# Editing a minibinder against an archaeal putative adenylate kinase

The target was a putative adenylate kinase from Archaea, or possibly one domain of it. The binding site lay on helices and loops in its C-terminal portion, where acidic and nonpolar side chains were interspersed.

Target sequence: MTLFAITGTPGTGKTSVSAELRSRGYDVIDMNAHIRSHGLLGELDKERDTHEVDLEDLNDSLQAYREDDELHLMDSHLSHFMDCSGIVVLRCDPNILSKRLEARGYSCEKVLENVQSEVLDVILCEAMDSDIPVYEVDCSKGDVSDSADSIEEILKGEFDNYFPGKTDWSQEMDRWF

Starting design: MRAKLIRNEDGTYTVILDESGEEFLVLKAYPMEIGNRIIAKFIMEDEDGNIYIARALIDLDDPNGNVSIYGPRRIR

This is the structural model for those sequences.
Amino acid sequence: MTLFAITGTPGTGKTSVSAELRSRGYDVIDMNAHIRSHGLLGELDKERDTHEVDLEDLNDSLQAYREDDELHLMDSHLSHFMDCSGIVVLRCDPNILSKRLEARGYSCEKVLENVQSEVLDVILCEAMDSDIPVYEVDCSKGDVSDSADSIEEILKGEFDNYFPGKTDWSQEMDRWF
Amino acid sequence: MRAKLIRNEDGTYTVILDESGEEFLVLKAYPMEIGNRIIAKFIMEDEDGNIYIARALIDLDDPNGNVSIYGPRRIR
């Protein structure tokens, strides 16, 4: 069984990188479609414009992928909460991230919340709170092909450049807080 | 790594690493509350005056002051 998580703060490039990985032949689970098709959406949080999802129910719903002998990749900001073989956390320079989220039409409040989350390494910390191996890929430059290459190296067991700790936004803390 | 977050008499905080017993005075914290947890970056000082930055994950439901500290990295 090989199930890997791709996760990251909204705007780090998960969607583009996942599309590139699919074009290379990887089975990247569309987690939003999976959640909808299994009836896992909870109540709408209108203040955050998101639906709540029970993480235990989501984790249980993925069991068929864990029992499969094929490689599957999860693509969601929730992926790192799932039982899996490894977690790839996509990272993005906070200044670039803010511009990407603005271009997506996020409110100023939602942009700030996500940028602050990235500056504080929130997704990384959540991922590292488990025993599952964690890796980082810096997607700040925006080259989707290079990011997909990095993920392929991780999937092949070449971890040297991807251990946590190489991405550090600490110099940005005073700017965004 | 596991640690204790201790409130000092003057209202400052000390981090004590469980494994080594090493102590750090928290000079500044940048916290974000997420559900029942706080995720923060700490700027901390060891007994020799060296300055570190670390990530902290604090479970608000833990009554014993246990916290997770990740990657203390010397910055000065």

The 76-residue minibinder faced this site mainly with its β-strands. Each candidate was made from, and compared with, the baseline, meaning the best design so far. All structures and all effects on binding were computed rather than measured. Edited positions belong to the binder throughout.

## Lys41 to Arg

Replacing Lys41 with Arg was predicted to worsen binding. The lysine had formed salt bridges with target Asp121 and Asp168, hydrogen-bonded to Ser170 and the Val119 backbone, and lain against Leu120 and Met173. Arginine kept the charge but gave no reliable pose, suggesting that its broader tip fitted poorly.

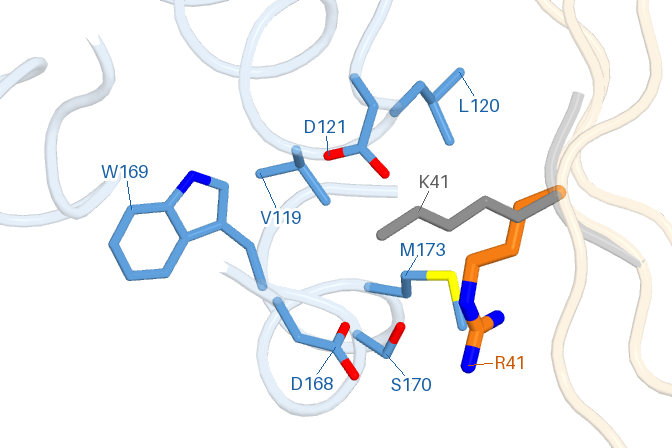
Lys41 to Arg, overlaid on the earlier pose, with the old side chain gray, the new one orange and target residues, including Asp121 and Asp168, blue. These views use one predicted model apiece and draw its polar contacts as dashes; the text follows the consensus of the predictions, so the two can differ.

## Arg37 to Met and Ile43 to Ala

This candidate was also expected to bind worse, and could not be docked with confidence. Methionine could not reproduce Arg37's salt bridge to target Asp129, while Ile43 had only grazed target Met173. The lost charge pair was a plausible cause, though untested alone.

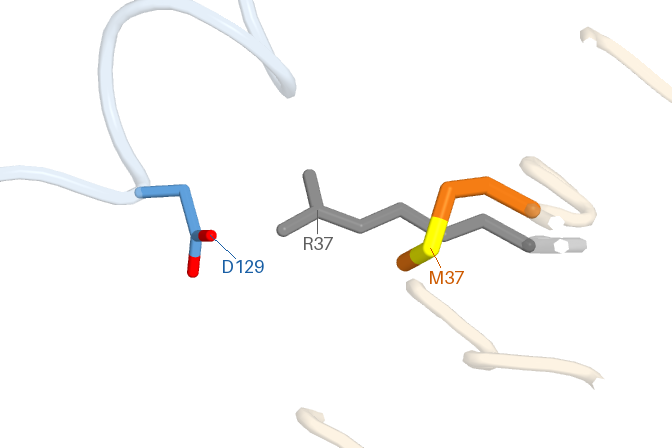
Arg37 to Met, with target Asp129.

## Lys28 to Ile, Ile53 to Glu and Arg73 to Lys

Predicted binding fell with these edits, and the binder's placement became uncertain. Lys28 and Arg73 had paired with target Asp174 and Asp168, respectively, and Ile53 had rested on target Met173. Removing a positive charge and adding a negative one may have suited this acidic surface badly.

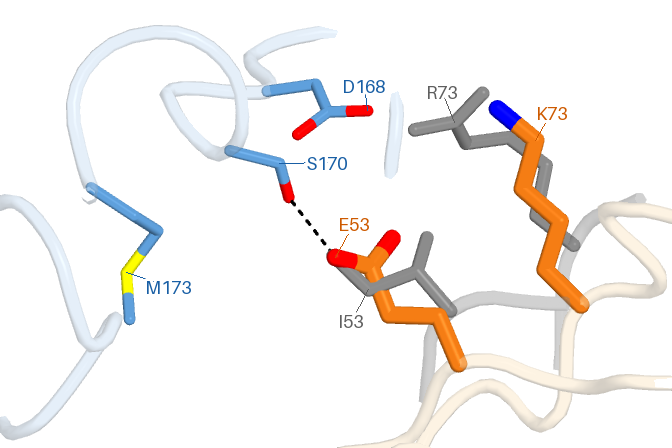
Ile53 to Glu and Arg73 to Lys, with target Asp168, Ser170 and Met173.

## Met32 to Tyr

Tyrosine in place of Met32 was predicted to bind worse. The flexible methionine had lain along target Glu113, Gln116 and Ser117. No dependable pose emerged with tyrosine, perhaps because a rigid ring could not follow that helical surface.

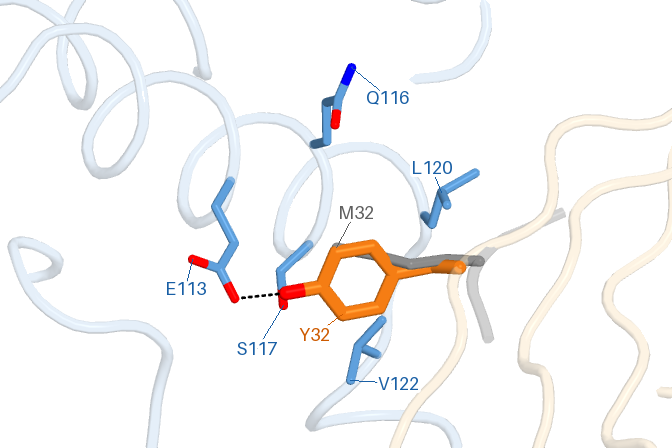
Met32 to Tyr, with target Glu113, Gln116 and Ser117.

## Gly71 to Phe

The Gly71 to Phe candidate was predicted to bind far better and became the baseline. Glycine had made no lasting contact from its loop, whereas the ring reached target Met128, Pro164 and Gly165, probably burying unused nonpolar surface. Binder Arg55 also gained a salt bridge to target Asp168 and a hydrogen bond to the Thr167 backbone, and binder Tyr70 bonded to the target's Met128 backbone.

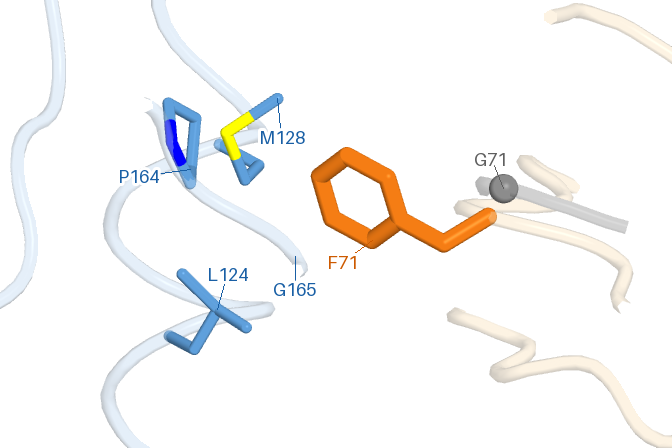
Gly71 to Phe, with target Leu124, Met128, Pro164 and Gly165.

## Ile53 to Val and Phe71 to Leu

Together these edits improved predicted binding, and both were carried forward. Valine sat against target Ser170 instead of Met173, and leucine kept target Met128 and Pro164 but not Gly165. Binder Met32 gained contact with target Glu113, and binder Tyr70 with target Cys125 and Asp129, while Arg55 lost its backbone bond. The benefit could not be assigned to either edit.

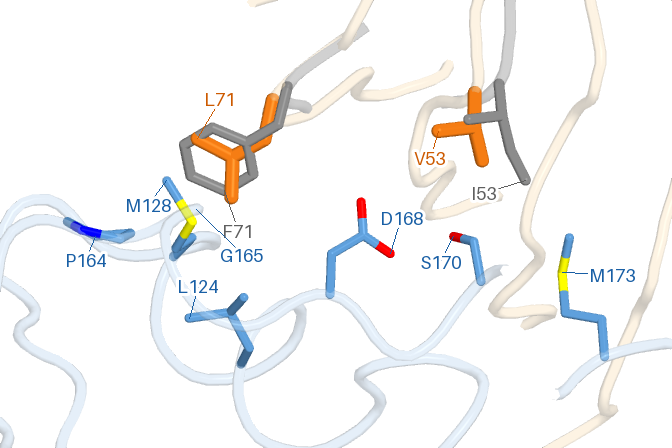
Phe71 to Leu and Ile53 to Val, with target Met128, Pro164, Ser170 and Met173.

## Glu33 to Arg

Reversing the charge of Glu33 left predicted binding about the same, and the baseline stood. Neither side chain engaged the target steadily, which probably explained the indifference. Neighbouring Met32 lost contact with target Glu113 and Leu120 at no evident cost.

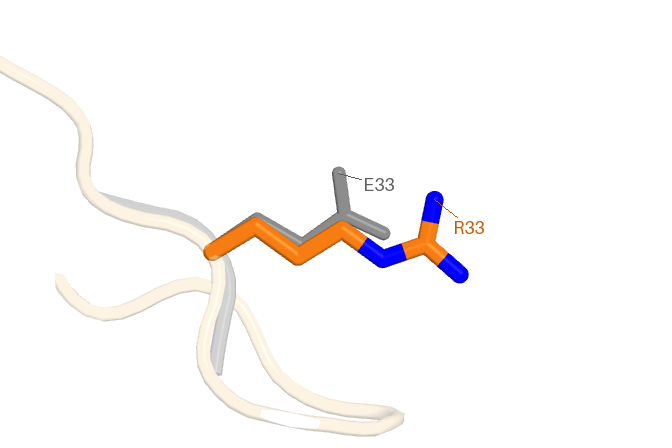
Glu33 to Arg, with no target residue near enough to draw.

## Pro31 to Val

With Val replacing Pro31, the binder was expected to bind about as well, and the edit was not kept. Proline had brushed target Leu120, and valine brushed both Leu120 and Phe177. Such glancing contacts presumably buried too little surface to matter.

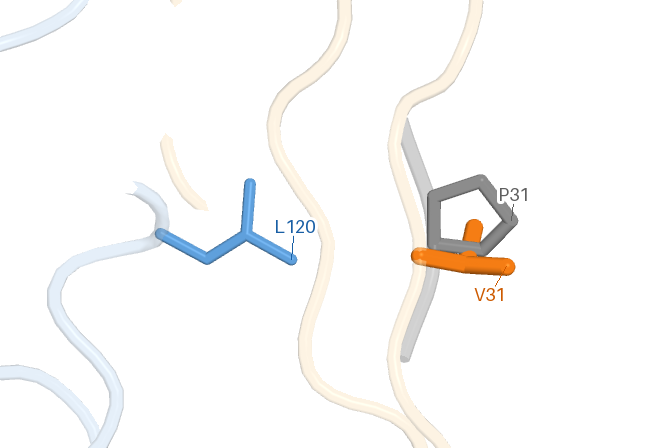
Pro31 to Val, with target Leu120.

## Tyr30 to Lys, Ile39 to Arg and Arg73 to Asn

This combination was predicted to bind far worse, and the pose shifted. Lys30 still lay on target Met173 and Phe177 but lacked the tyrosine's hydrogen bond to Asp174. Arg39 gave up target Val122 and paired with Asp129, which binder Arg37 lost. Asn73 had no salt bridge to target Asp168, and binder Lys41 lost that partner too. The new charge pair apparently could not offset these losses.

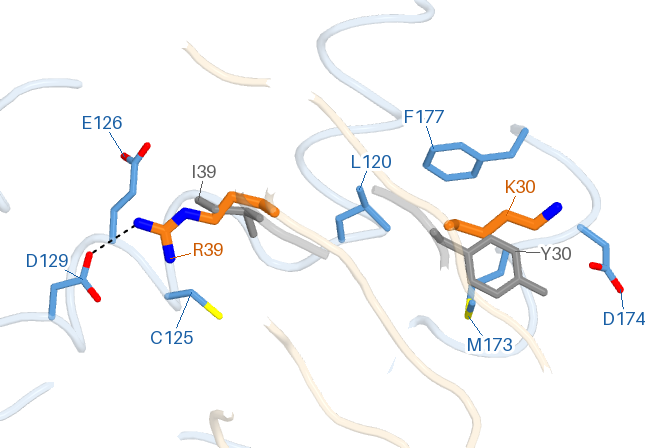
Ile39 to Arg and Tyr30 to Lys, with target Asp129, Met173, Asp174 and Phe177.

## Arg55 to Ser, Pro63 to Glu and Leu71 to Phe

Better binding was predicted for this candidate, which became the baseline with all three edits. Serine replaced the arginine's salt bridges to target Asp121 and Asp168 with a hydrogen bond to Asp121. The restored Phe71 covered target Leu124 and Gly165 as well as Met128 and Pro164, while position 63 stayed clear of the interface.

Binder Arg73 now lay against target Asp168 and hydrogen-bonded to the backbone of Gly165 and Thr167, although the binder's Lys41 and Tyr70 lost their links to target Asp168 and Asp129, respectively. The small serine may have made room for Phe71 and Arg73, but its effect was not isolated.

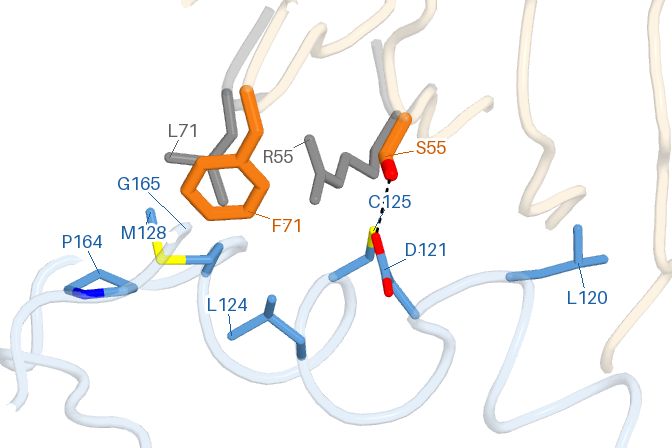
Leu71 to Phe and Arg55 to Ser, with target Asp121, Leu124, Met128 and Pro164.

## Met32 to Arg, Tyr70 to Asp and Phe71 to Arg

These edits made predicted binding far worse and left no trustworthy pose. Met32 had contacted target Gln116, Ser117 and Leu120, while the two rings had flanked target Met128. Charged groups probably could not replace that nonpolar packing, and Asp70 may also have been repelled by target Asp129.

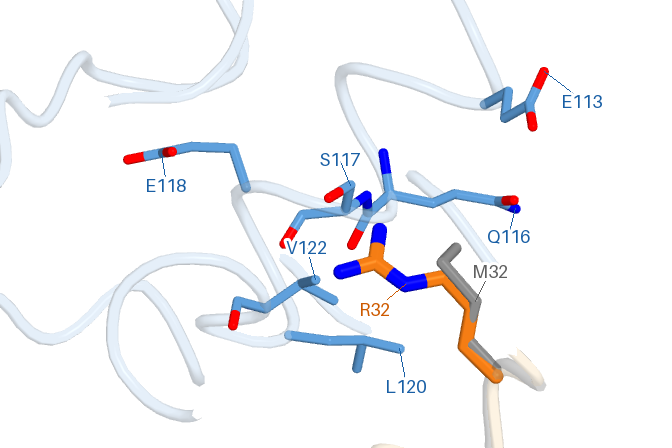
Met32 to Arg, overlaid on the earlier pose, with target Gln116, Ser117 and Leu120.

## Arg37 to Val, Leu57 to Thr and Tyr70 to Lys

The model predicted worse binding for this candidate. Val37 lost the salt bridge to target Asp129, and Thr57 only skimmed target Cys125 and Asp129, where leucine had packed. Lys70 formed its own bridge to Asp129 but dropped the hydrogen bond to the target's Met128 backbone. Neither that bridge nor one between binder Lys28 and target Asp174 appeared to compensate.

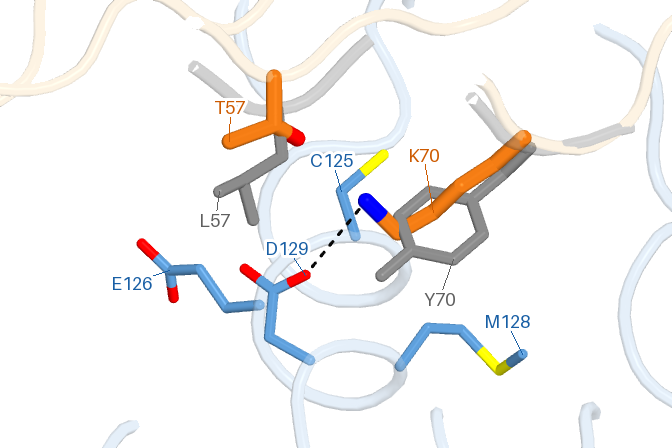
Tyr70 to Lys and Leu57 to Thr, with target Cys125, Met128 and Asp129.

## Ile39 to Leu and Phe71 to Met

This pair of edits was expected to bind worse. Leu39 retained target Val122 but lost Cys125 and Glu126. Met71 kept the ring's partners and added target Asp121, while binder Tyr70 exchanged its backbone bond for one to target Asp129. Shape seemed to matter among nonpolar residues, though either edit could have been responsible.

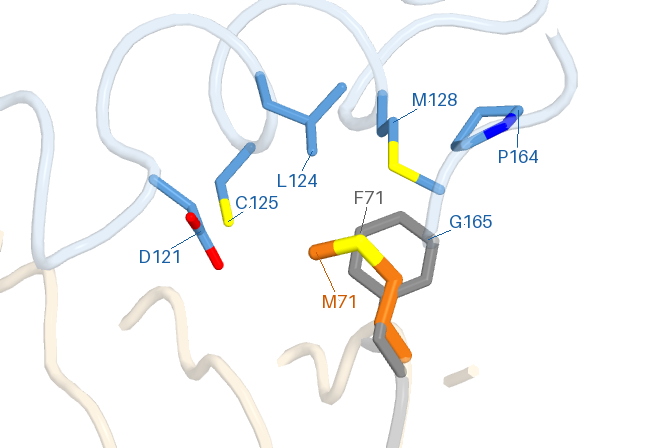
Phe71 to Met, with target Asp121, Leu124, Met128 and Pro164.

## Lys41 to Ile and Leu57 to Gly

Far worse binding was predicted when these edits were combined. Ile41 preserved the packing on target Leu120 and Met173 but could not pair with Asp121, possibly leaving that carboxylate buried without a countercharge. Glycine withdrew position 57 from target Cys125 and Asp129 and may also have loosened its strand.

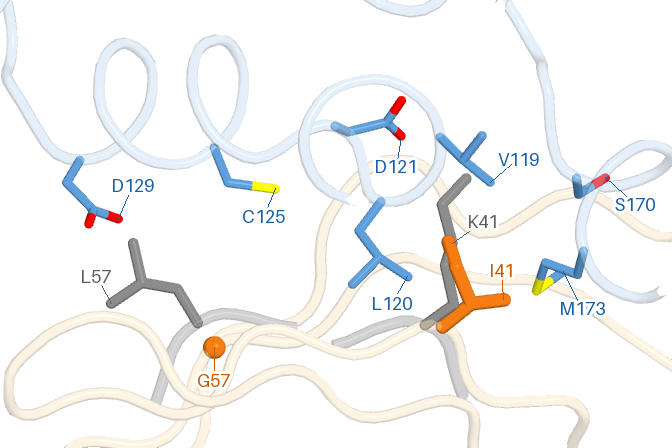
Lys41 to Ile and Leu57 to Gly, with target Leu120, Asp121, Cys125 and Met173.

## Ile34 to Glu, Ile43 to Leu and Phe71 to Glu

This candidate was predicted to bind far worse, and no convincing complex was obtained. Ile34 had covered target Val122 and Phe71 the patch around target Met128, whereas Ile43 was marginal. Carboxylates were probably costly to bury at those nonpolar spots, especially on an acidic target.

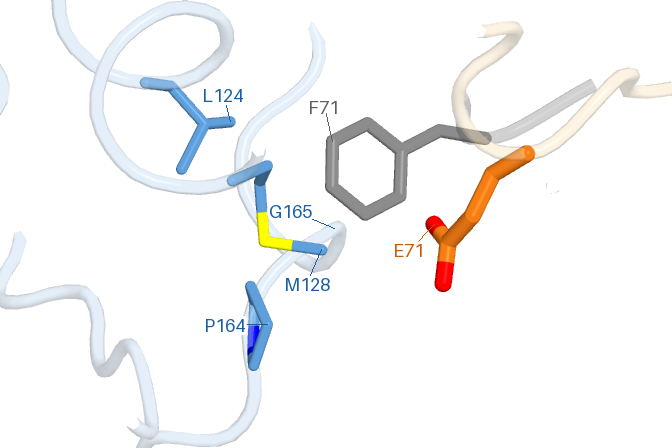
Phe71 to Glu, overlaid on the earlier pose, with target Leu124, Met128, Pro164 and Gly165.

## Arg73 to Tyr

Exchanging Arg73 for Tyr worsened predicted binding. Tyrosine still lay against target Asp168 and bonded to the Gly165 backbone, but the salt bridge and the Thr167 backbone bond disappeared. Arginine's charge and multiple hydrogen-bond donors seemed better matched to this loop, despite new packing between binder Ile43 and target Met173.

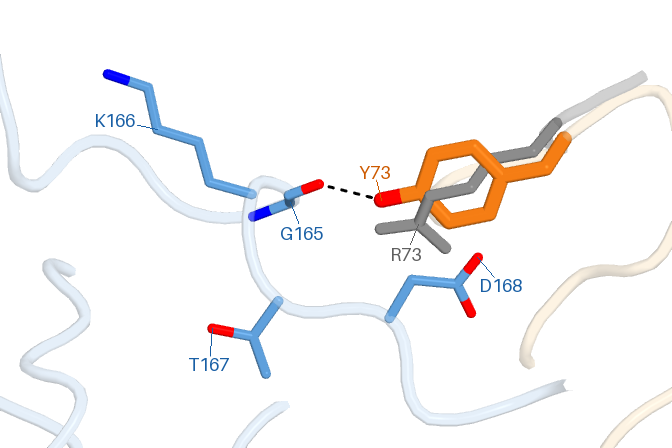
Arg73 to Tyr, with target Gly165, Thr167 and Asp168.

## Ile34 to Asn

With Asn for Ile34, the binder was predicted to bind far worse and lacked a reliable pose. Isoleucine's only steady partner had been target Val122. The size of the loss suggested that this small hydrophobic contact was important, although asparagine might also have destabilized the strand.

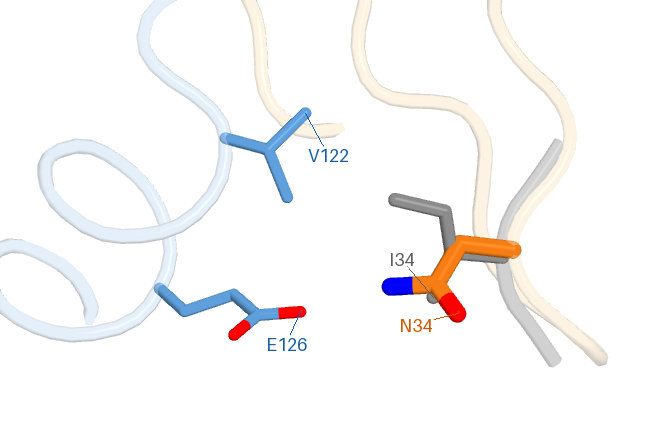
Ile34 to Asn, overlaid on the earlier pose, with target Val122 and Glu126.

## The final design and the target's preferences

The best design overall carried Ile53 to Val, Arg55 to Ser, Pro63 to Glu and Gly71 to Phe. It was predicted to bind far better than the start, with a confidently modelled interface.

Final design: MRAKLIRNEDGTYTVILDESGEEFLVLKAYPMEIGNRIIAKFIMEDEDGNIYVASALIDLDDENGNVSIYFPRRIR

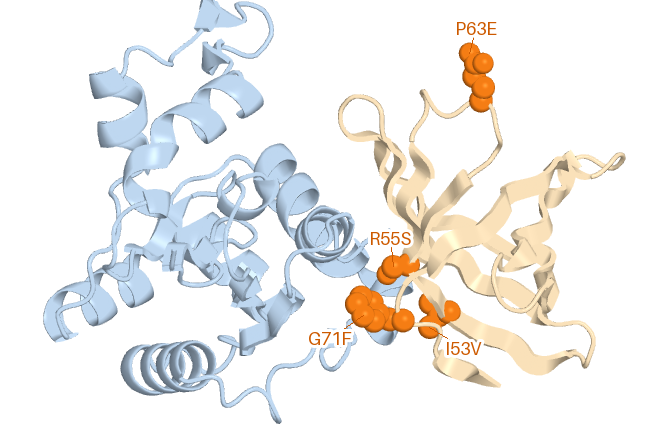
The final complex, with the target pale blue, the binder pale orange and side chains differing from the start as orange spheres.

The predictions favored a large hydrophobic residue at binder position 71, Phe in the best design, against target Leu124, Met128, Pro164 and Gly165. Single edits also supported Ile34 on target Val122, flexible Met32 along the target helix, Lys41 beside target Asp121, and Arg73 at target Asp168 and the nearby backbone.

Evidence from combined edits was less direct. It favored nonpolar Ile39 and Leu57 around target Cys125, Tyr70 on target Met128, Tyr30 on target Met173 and Phe177, Arg37 opposite target Asp129, and small residues at binder positions 53 and 55.

The edits tried at binder positions 31 and 33 made little difference. The predictions argued against putting polar or charged groups on the nonpolar patches, removing the charges at binder positions 41 and 73, or assuming that similar residues, such as Lys and Arg, were interchangeable.